# Designing a minibinder against a DUF6415 family protein

The target was a DUF6415 family natural product biosynthesis protein from Actinomycetes, possibly a single domain of it.

Target sequence: MRASTRLVLAEEEPEKLFEGAELEKLQETFREHLEALIPAVRDRAYVLPQRSADRTRALAGVAEAKNRLRLGNGDTDRVRGAVAVRLAWSVKNLCGHYERLAPR

Starting design, an 80-residue minibinder: NEEEEEEEEVERLLLFAEAALMALASKTGGNPEFRKKVEKYFKYIQRVDDGGSSDFTLKDAKKFLRSIAKLYREFDKESQ

The predicted pose of the binder on its target:
Amino acid sequence: MRASTRLVLAEEEPEKLFEGAELEKLQETFREHLEALIPAVRDRAYVLPQRSADRTRALAGVAEAKNRLRLGNGDTDRVRGAVAVRLAWSVKNLCGHYERLAPR
Amino acid sequence: NEEEEEEEEVERLLLFAEAALMALASKTGGNPEFRKKVEKYFKYIQRVDDGGSSDFTLKDAKKFLRSIAKLYREFDKESQ
């Protein structure tokens, strides 16, 4: 089974439970969170030694989040839901890094 | 197969529900009633994730997401 088909499976419930305008508001909220989290996580990661695995993983998450910020919003509610999920995943990931890297 | 596809959809719906909760958390400000509900739902997600092999079904995920959508719309009404 191909990954592209599974990317649209999430839309079946989000579009039934959320209107298209609500889906776009969610996307915008997540984009705003990512824009704030990217520098916040990056700054904490840079405090760690260059050999730190935590630093490497956090910076990889930052790079992924930057790539996902380039996603379009989508033409259908199905695609809008899928984009929202991808943005949300990056938000969750960066929040995890931010907390993991918190000063003791 | 259809069972694997259902499990993937459950994960996707839970991720979406968590995303909606994160959006609500950022917008509730100092309203303690909404913050308490949001916090309760976050704890529920943690228990589901910790369960790993729980009986959390597609029906459960849809019911949970429906609850989040209700809360999201309730917040929108009070914000206007």

Every structure and outcome here was computed by structure prediction, and none was tested experimentally.

The binder met the target with its first and third helices. On helix 1, Phe16 lay among target Phe18, Leu23, Leu26 and Val85, while Ala19 and Ala20 touched target Phe30 and Phe18, respectively. Binder Glu18 formed a salt bridge with target Lys92. On helix 3, Tyr72 rested against target Phe18 and Leu26, and Arg73 paired with target Glu22, a residue also close to the binder's like-charged Asp76. Each round made substitutions in the baseline, the best binder so far.

Round 1. Glu9→Lys + Ala20→Ile was predicted to improve binding. On helix 1, Ala20 had reached only target Phe18, whereas isoleucine also met Leu26 and Phe30. Lys9 just grazed target Glu13, where Glu9 had made no lasting contact. Fuller coverage of a hydrophobic patch is a plausible explanation, although neither substitution was tested alone. Both entered the baseline.

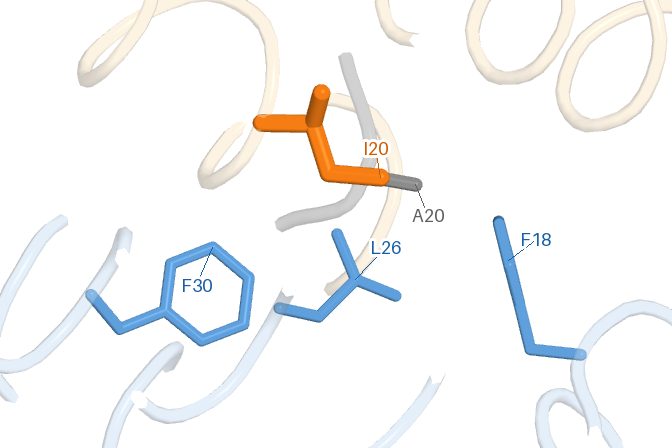
Ala20→Ile beside target Phe18, Leu26 and Phe30, with the old side chain gray, the new one orange and target residues blue. These views use one predicted model apiece and draw its polar contacts as dashes; the text goes by what most predictions agree on, which may be fewer bonds.

Round 2. With Arg73→Ala, the binder was predicted to bind more weakly. Besides its salt bridge to target Glu22, the arginine had hydrogen-bonded to the backbone of target Leu17. An alanine side chain can do neither, but the variant could not be placed reliably, so its contacts remained uncertain. Arg73 stayed.

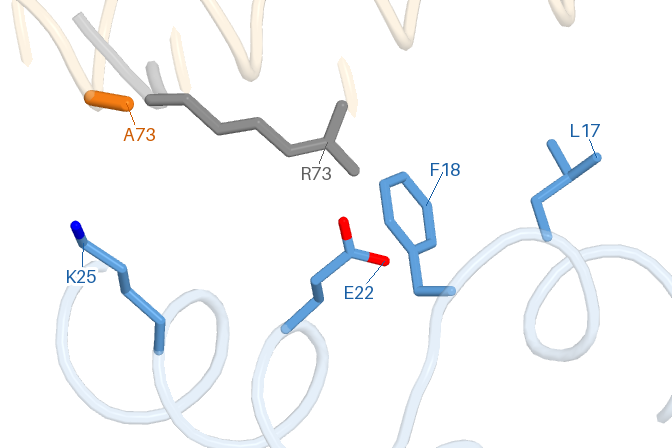
Arg73→Ala with target Leu17, Phe18, Glu22 and Lys25.

Round 3. Ala23→Ser, on helix 1, was predicted to improve binding greatly. Alanine had simply touched target His33; serine kept that contact and added a hydrogen bond. Binder Ser26 also reached His33, and binder Tyr72 gained a hydrogen bond to the backbone of target Leu26. The small hydroxyl probably gave the histidine a polar partner without crowding it. Ser23 joined the baseline.

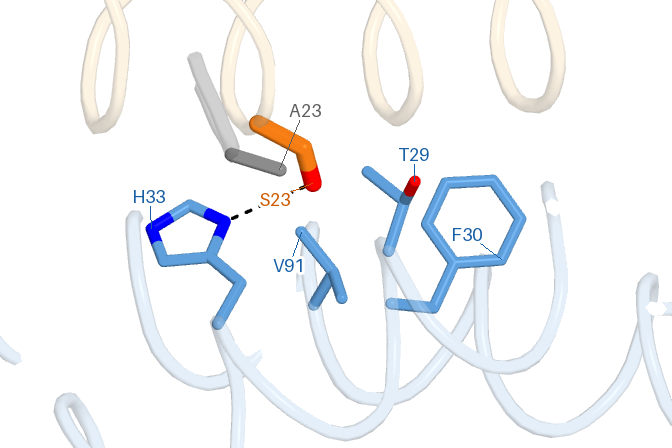
Ala23→Ser with target Thr29, Phe30, His33 and Val91.

Round 4. Ala69→Val left predicted binding about the same. This helix 3 position kept its contact with target Phe18 but lost Leu17. Nearby, binder Tyr72 gained contact with Phe18 while giving up hydrogen bonds to target Thr29 and the Lys25 backbone. The extra bulk seemed to trade some interactions for others, and Ala69 was retained.

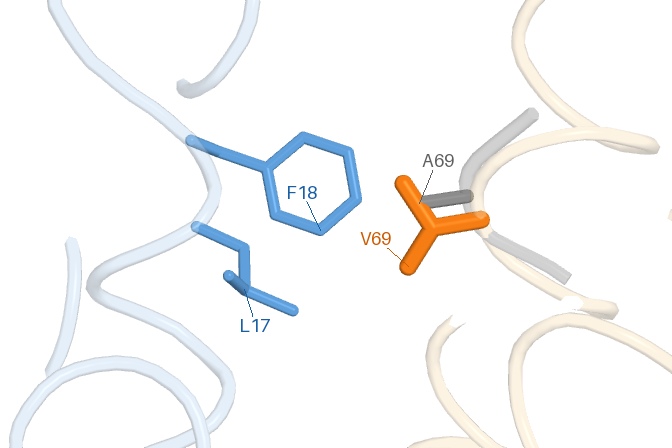
Ala69→Val beside target Leu17 and Phe18.

Round 5. The Ala19→Val variant was predicted to bind more weakly. Valine touched the same target residues as alanine, Phe30, Ala88 and Val91, but binder Phe16 lost contact with target Glu15 and Leu26. A branched side chain in an already snug site may have displaced helix 1. The substitution was dropped.

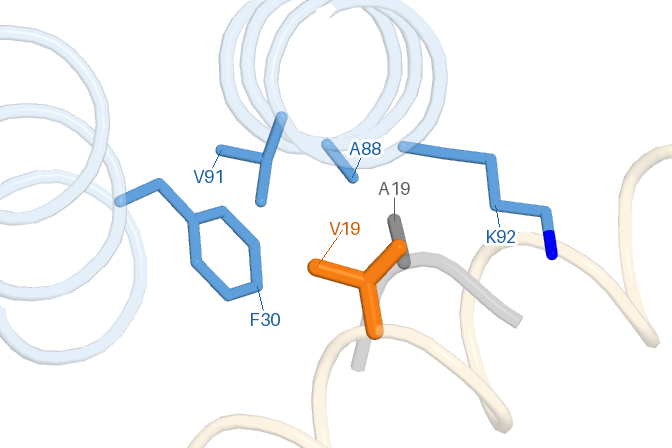
Ala19→Val among target Phe30, Ala88, Val91 and Lys92.

Round 6. Phe16→Ala + Ile20→Leu was predicted to impair binding severely. Phe16 had occupied a broad, mostly hydrophobic pocket including target Pro14, Phe18, Leu26, Phe30, Val85 and Ala88, with Ile20 covering an overlapping patch. No dependable binding arrangement emerged for the variant. Removing the ring probably emptied the pocket, though the leucine's share could not be separated. Neither was kept.

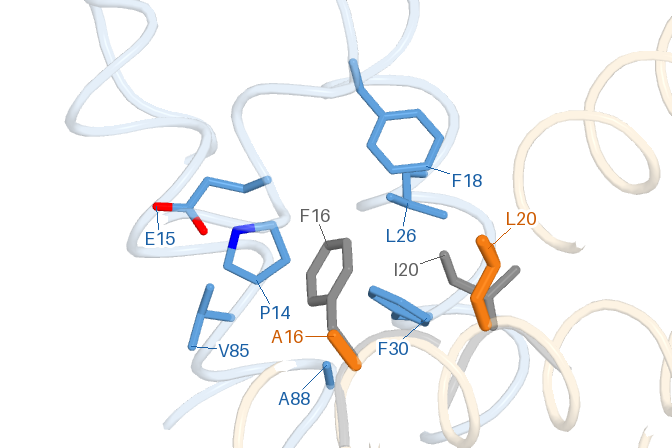
Phe16→Ala + Ile20→Leu laid onto the earlier design's pose, with target residues including Phe18, Leu26, Phe30 and Val85.

Round 7. For Lys27→Arg + Lys62→Gly, the prediction was much weaker binding. Lys27 on helix 1 and Lys62 on helix 3 had formed salt bridges with target Glu32 and Glu11, respectively. Arginine instead hydrogen-bonded to target Thr29, and glycine made no lasting contact. Binder Phe16, Ala19 and Ile20 also lost some hydrophobic contacts. The missing charge pairs, or glycine's tendency to loosen helices, could have contributed. Both lysines stayed.

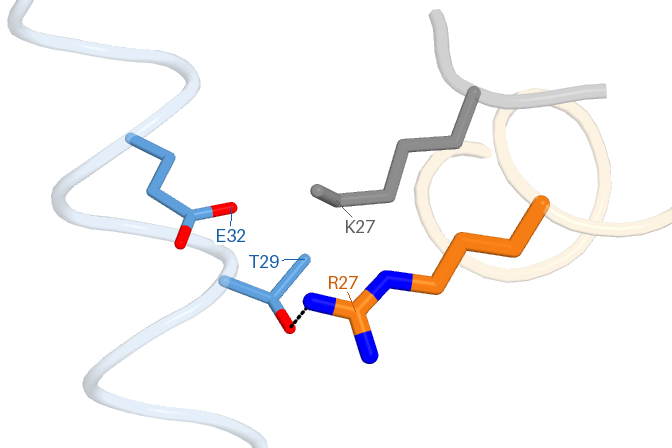
Lys27→Arg near target Thr29 and Glu32.

Round 8. Tyr72→Arg was predicted to impair binding sharply. Tyrosine had lain against target Leu26 and Thr29, hydrogen-bonding to Thr29 and the backbone of Lys25 and Leu26. Arginine still touched Leu26 and gained a salt bridge to target Glu22, but lost those hydrogen bonds. The charge pair apparently could not replace a well-seated ring and hydroxyl, so Tyr72 remained.

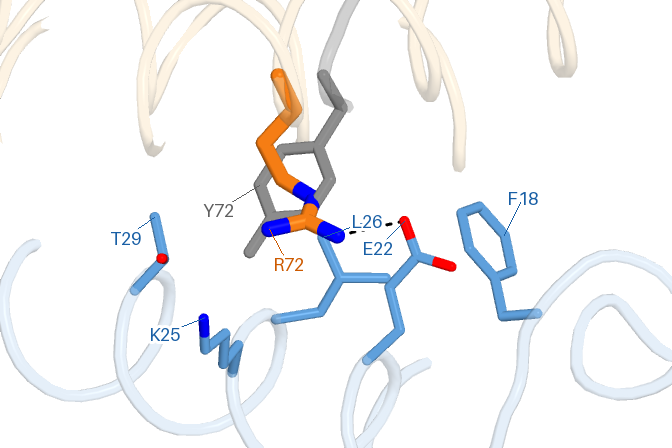
Tyr72→Arg with target Phe18, Glu22, Lys25, Leu26 and Thr29.

Round 9. Met22→Phe made little difference to predicted binding. From helix 1, the ring touched target Lys92 and Cys95 just as methionine had, suggesting room for bulk but nothing further to gain. The baseline was unchanged.

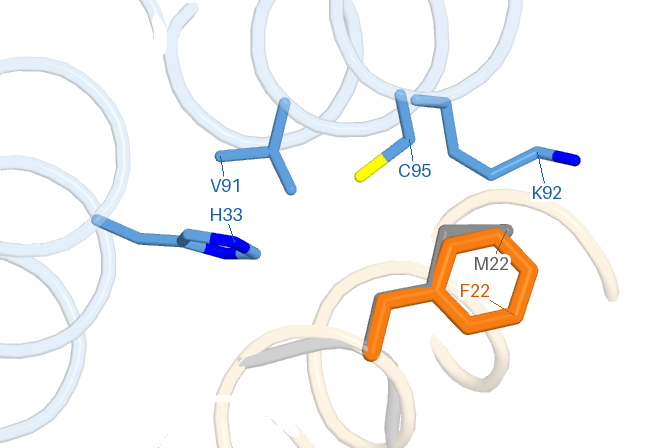
Met22→Phe with target His33, Val91, Lys92 and Cys95.

Round 10. With Met22→Gln, predicted binding was essentially unchanged. Glutamine kept target Cys95 but lost Lys92, while binder Ser23 gained contact with target Phe30. Tolerance of both aromatic and polar replacements suggested that this position asked for no particular chemistry. Met22 stayed.

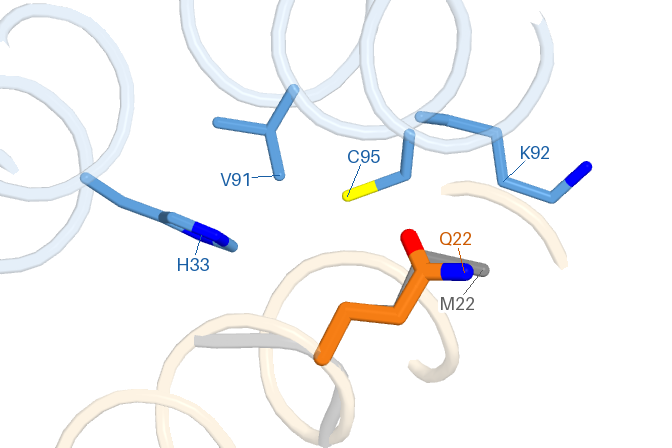
Met22→Gln with target His33, Val91, Lys92 and Cys95.

Round 11. The binder carrying Asp76→Ile was predicted to bind more tightly. On helix 3, Asp76 had by then formed a salt bridge with target Lys25; isoleucine gave this up and leaned against the same lysine. Lysine's hydrocarbon stem can support nonpolar packing, which may have been worth more than an exposed charge pair. Removing a negative charge near target Glu22 may also have helped. Ile76 was carried forward.

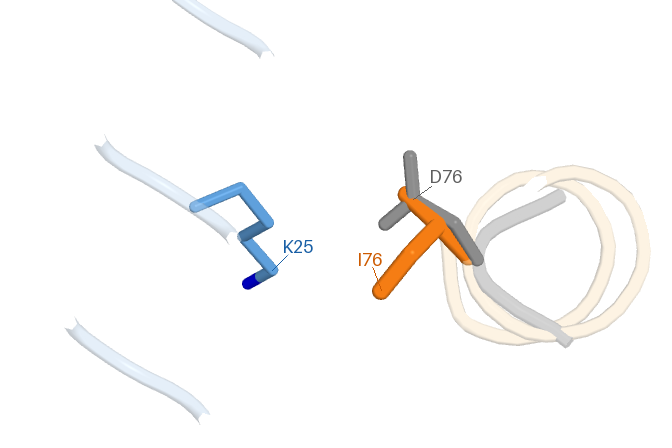
Asp76→Ile beside target Lys25.

Round 12. Ala61→Arg was predicted to impair binding markedly. Neither residue made steady contact with the target from this helix 3 position. Elsewhere, binder Lys9 lost a salt bridge to target Glu12, and binder Phe16 and Leu65 lost target Glu15 and Pro14, respectively. The effect seemed indirect, and the contacts did not reveal its cause. Ala61 was kept.

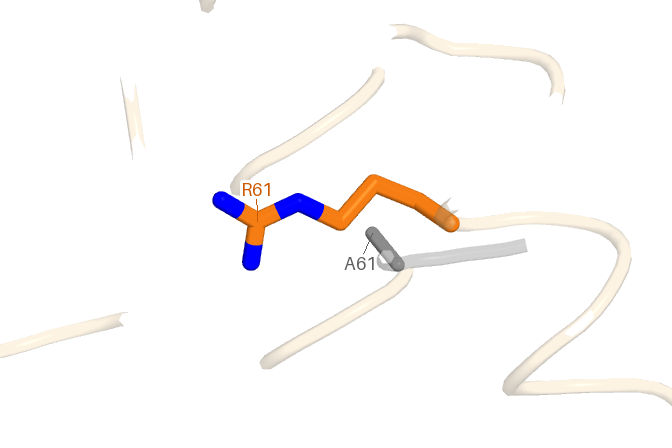
Ala61→Arg, with no target residue close enough to be drawn.

Round 13. Weaker binding was predicted for Ala69→Lys. Lysine kept the contact with target Phe18 and hydrogen-bonded to the backbone of target Leu17, while binder Arg73 lost its own bond to that backbone. Unlike the tolerated valine, the long, charged lysine may have competed with Arg73. It was not adopted.

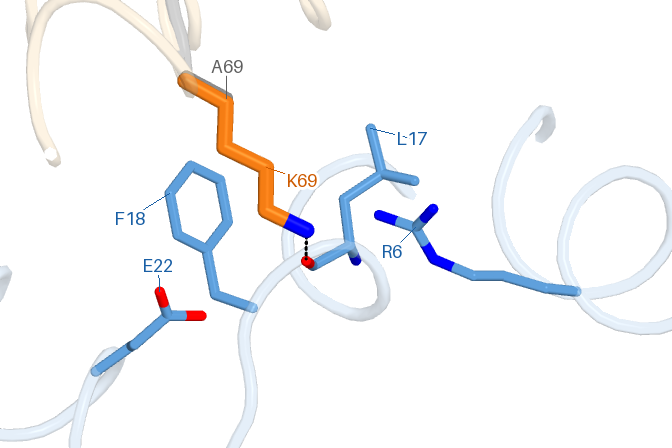
Ala69→Lys with target Arg6, Leu17, Phe18 and Glu22.

Round 14. Leu13→Ala + Ala19→Glu was predicted to bind far more weakly. Shortening Leu13 on helix 1 removed its contact with target Pro14. Glu19 reached target Lys92 but sat against nonpolar Phe30, Ala88 and Val91, and binder Glu18 and Met22 lost their packing against that lysine. Crowding at position 19 would fit the valine result, and burying a charge is costly, but the loss of Leu13 may also have mattered. Both were discarded.

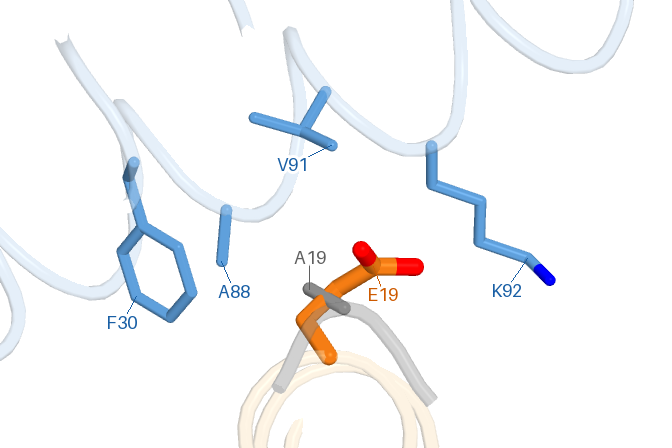
Ala19→Glu among target Phe30, Ala88, Val91 and Lys92.

Round 15. Lys36→Ala had no appreciable effect on predicted binding. The position lay on helix 2, and neither side chain engaged the target steadily, which fitted the neutral outcome. The baseline kept Lys36.

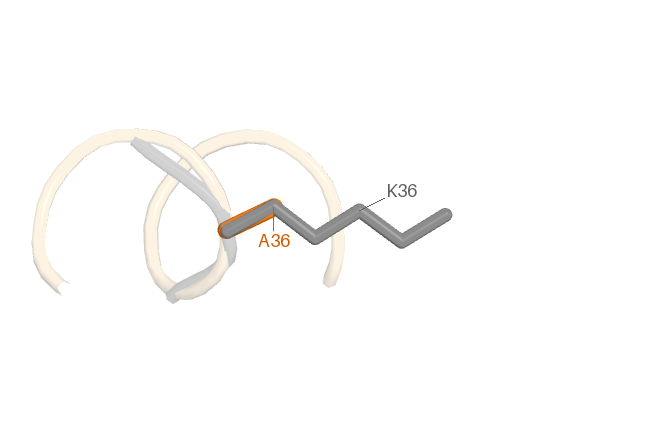
Lys36→Ala, with no target residue near enough to be shown.

Round 16. Lys27→Tyr + Leu58→Lys was predicted to impair binding. Tyrosine lost the salt bridge to target Glu32 and found no stable replacement contact. Position 58, on helix 3, had no lasting target contact before or after. Losing that bridge was a plausible cause, as in round 7, but a second substitution accompanied it both times. Neither was carried forward.

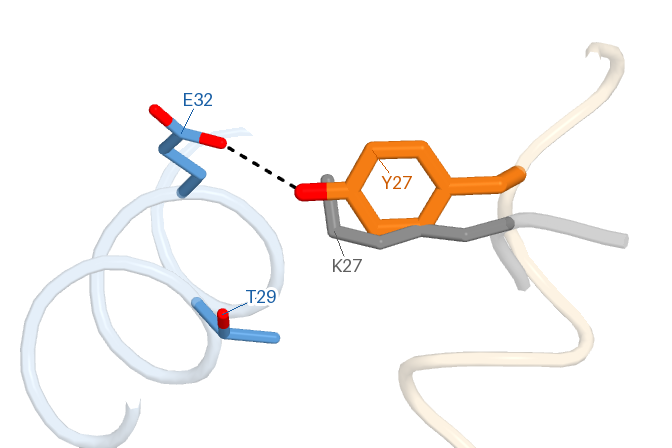
Lys27→Tyr near target Thr29 and Glu32.

Round 17. With Arg73→Asn, the binder was predicted to bind much more weakly. Asparagine only brushed target Glu22, losing both the salt bridge and the hydrogen bond to the target's Leu17 backbone. Together with the alanine result, this suggested a need for arginine's reach and charge, though it did not explain why asparagine fared worse than alanine. Arg73 remained.

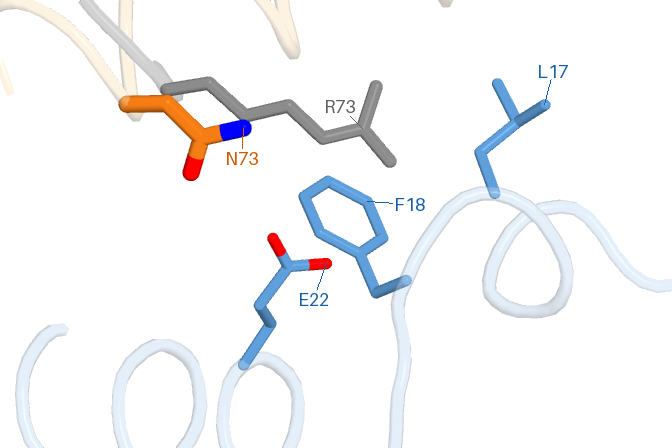
Arg73→Asn with target Leu17, Phe18 and Glu22.

The best design was the baseline from round 11, carrying Glu9→Lys + Ala20→Ile + Ala23→Ser + Asp76→Ile. It was predicted to bind far more tightly than the starting design, with a confidently modelled interface.

Final design: NEEEEEEEKVERLLLFAEAILMSLASKTGGNPEFRKKVEKYFKYIQRVDDGGSSDFTLKDAKKFLRSIAKLYREFIKESQ

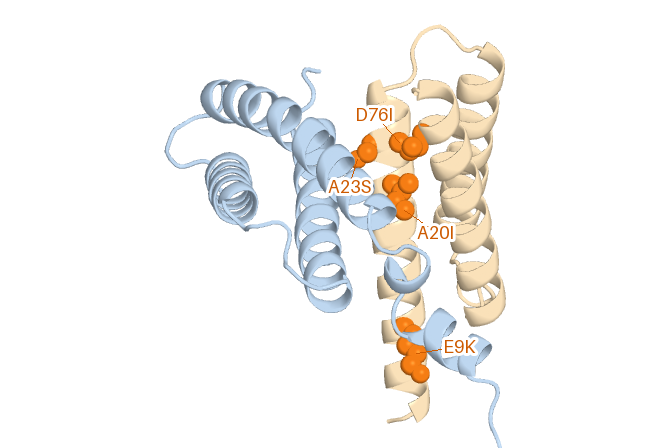
The final complex, with the target pale blue, the binder pale orange and side chains that differ from the start as orange spheres.

For this target, the predictions favored a hydrophobic center on binder helix 1: an aromatic Phe16 and a branched Ile20 against target Phe18, Leu26 and Phe30, with a small Ala19 beside them. Next to this, they favored a small hydrogen-bonding Ser23 for target His33. On helix 3, they favored Tyr72's ring and hydroxyl at target Leu26 and Thr29, the long, positive Arg73 for target Glu22 and the Leu17 backbone, and a nonpolar Ile76 against target Lys25.

Binder Lys9, Lys27 and Lys62 paired with target glutamates, although their individual contributions were never isolated, and neither were those of Leu13, Phe16 or Ile20. Binder positions 22 and 36 tolerated the replacements tried. The predictions argued against enlarging Ala19, shortening Arg73, replacing Tyr72 with arginine, or placing a long, positive side chain at position 61 or 69.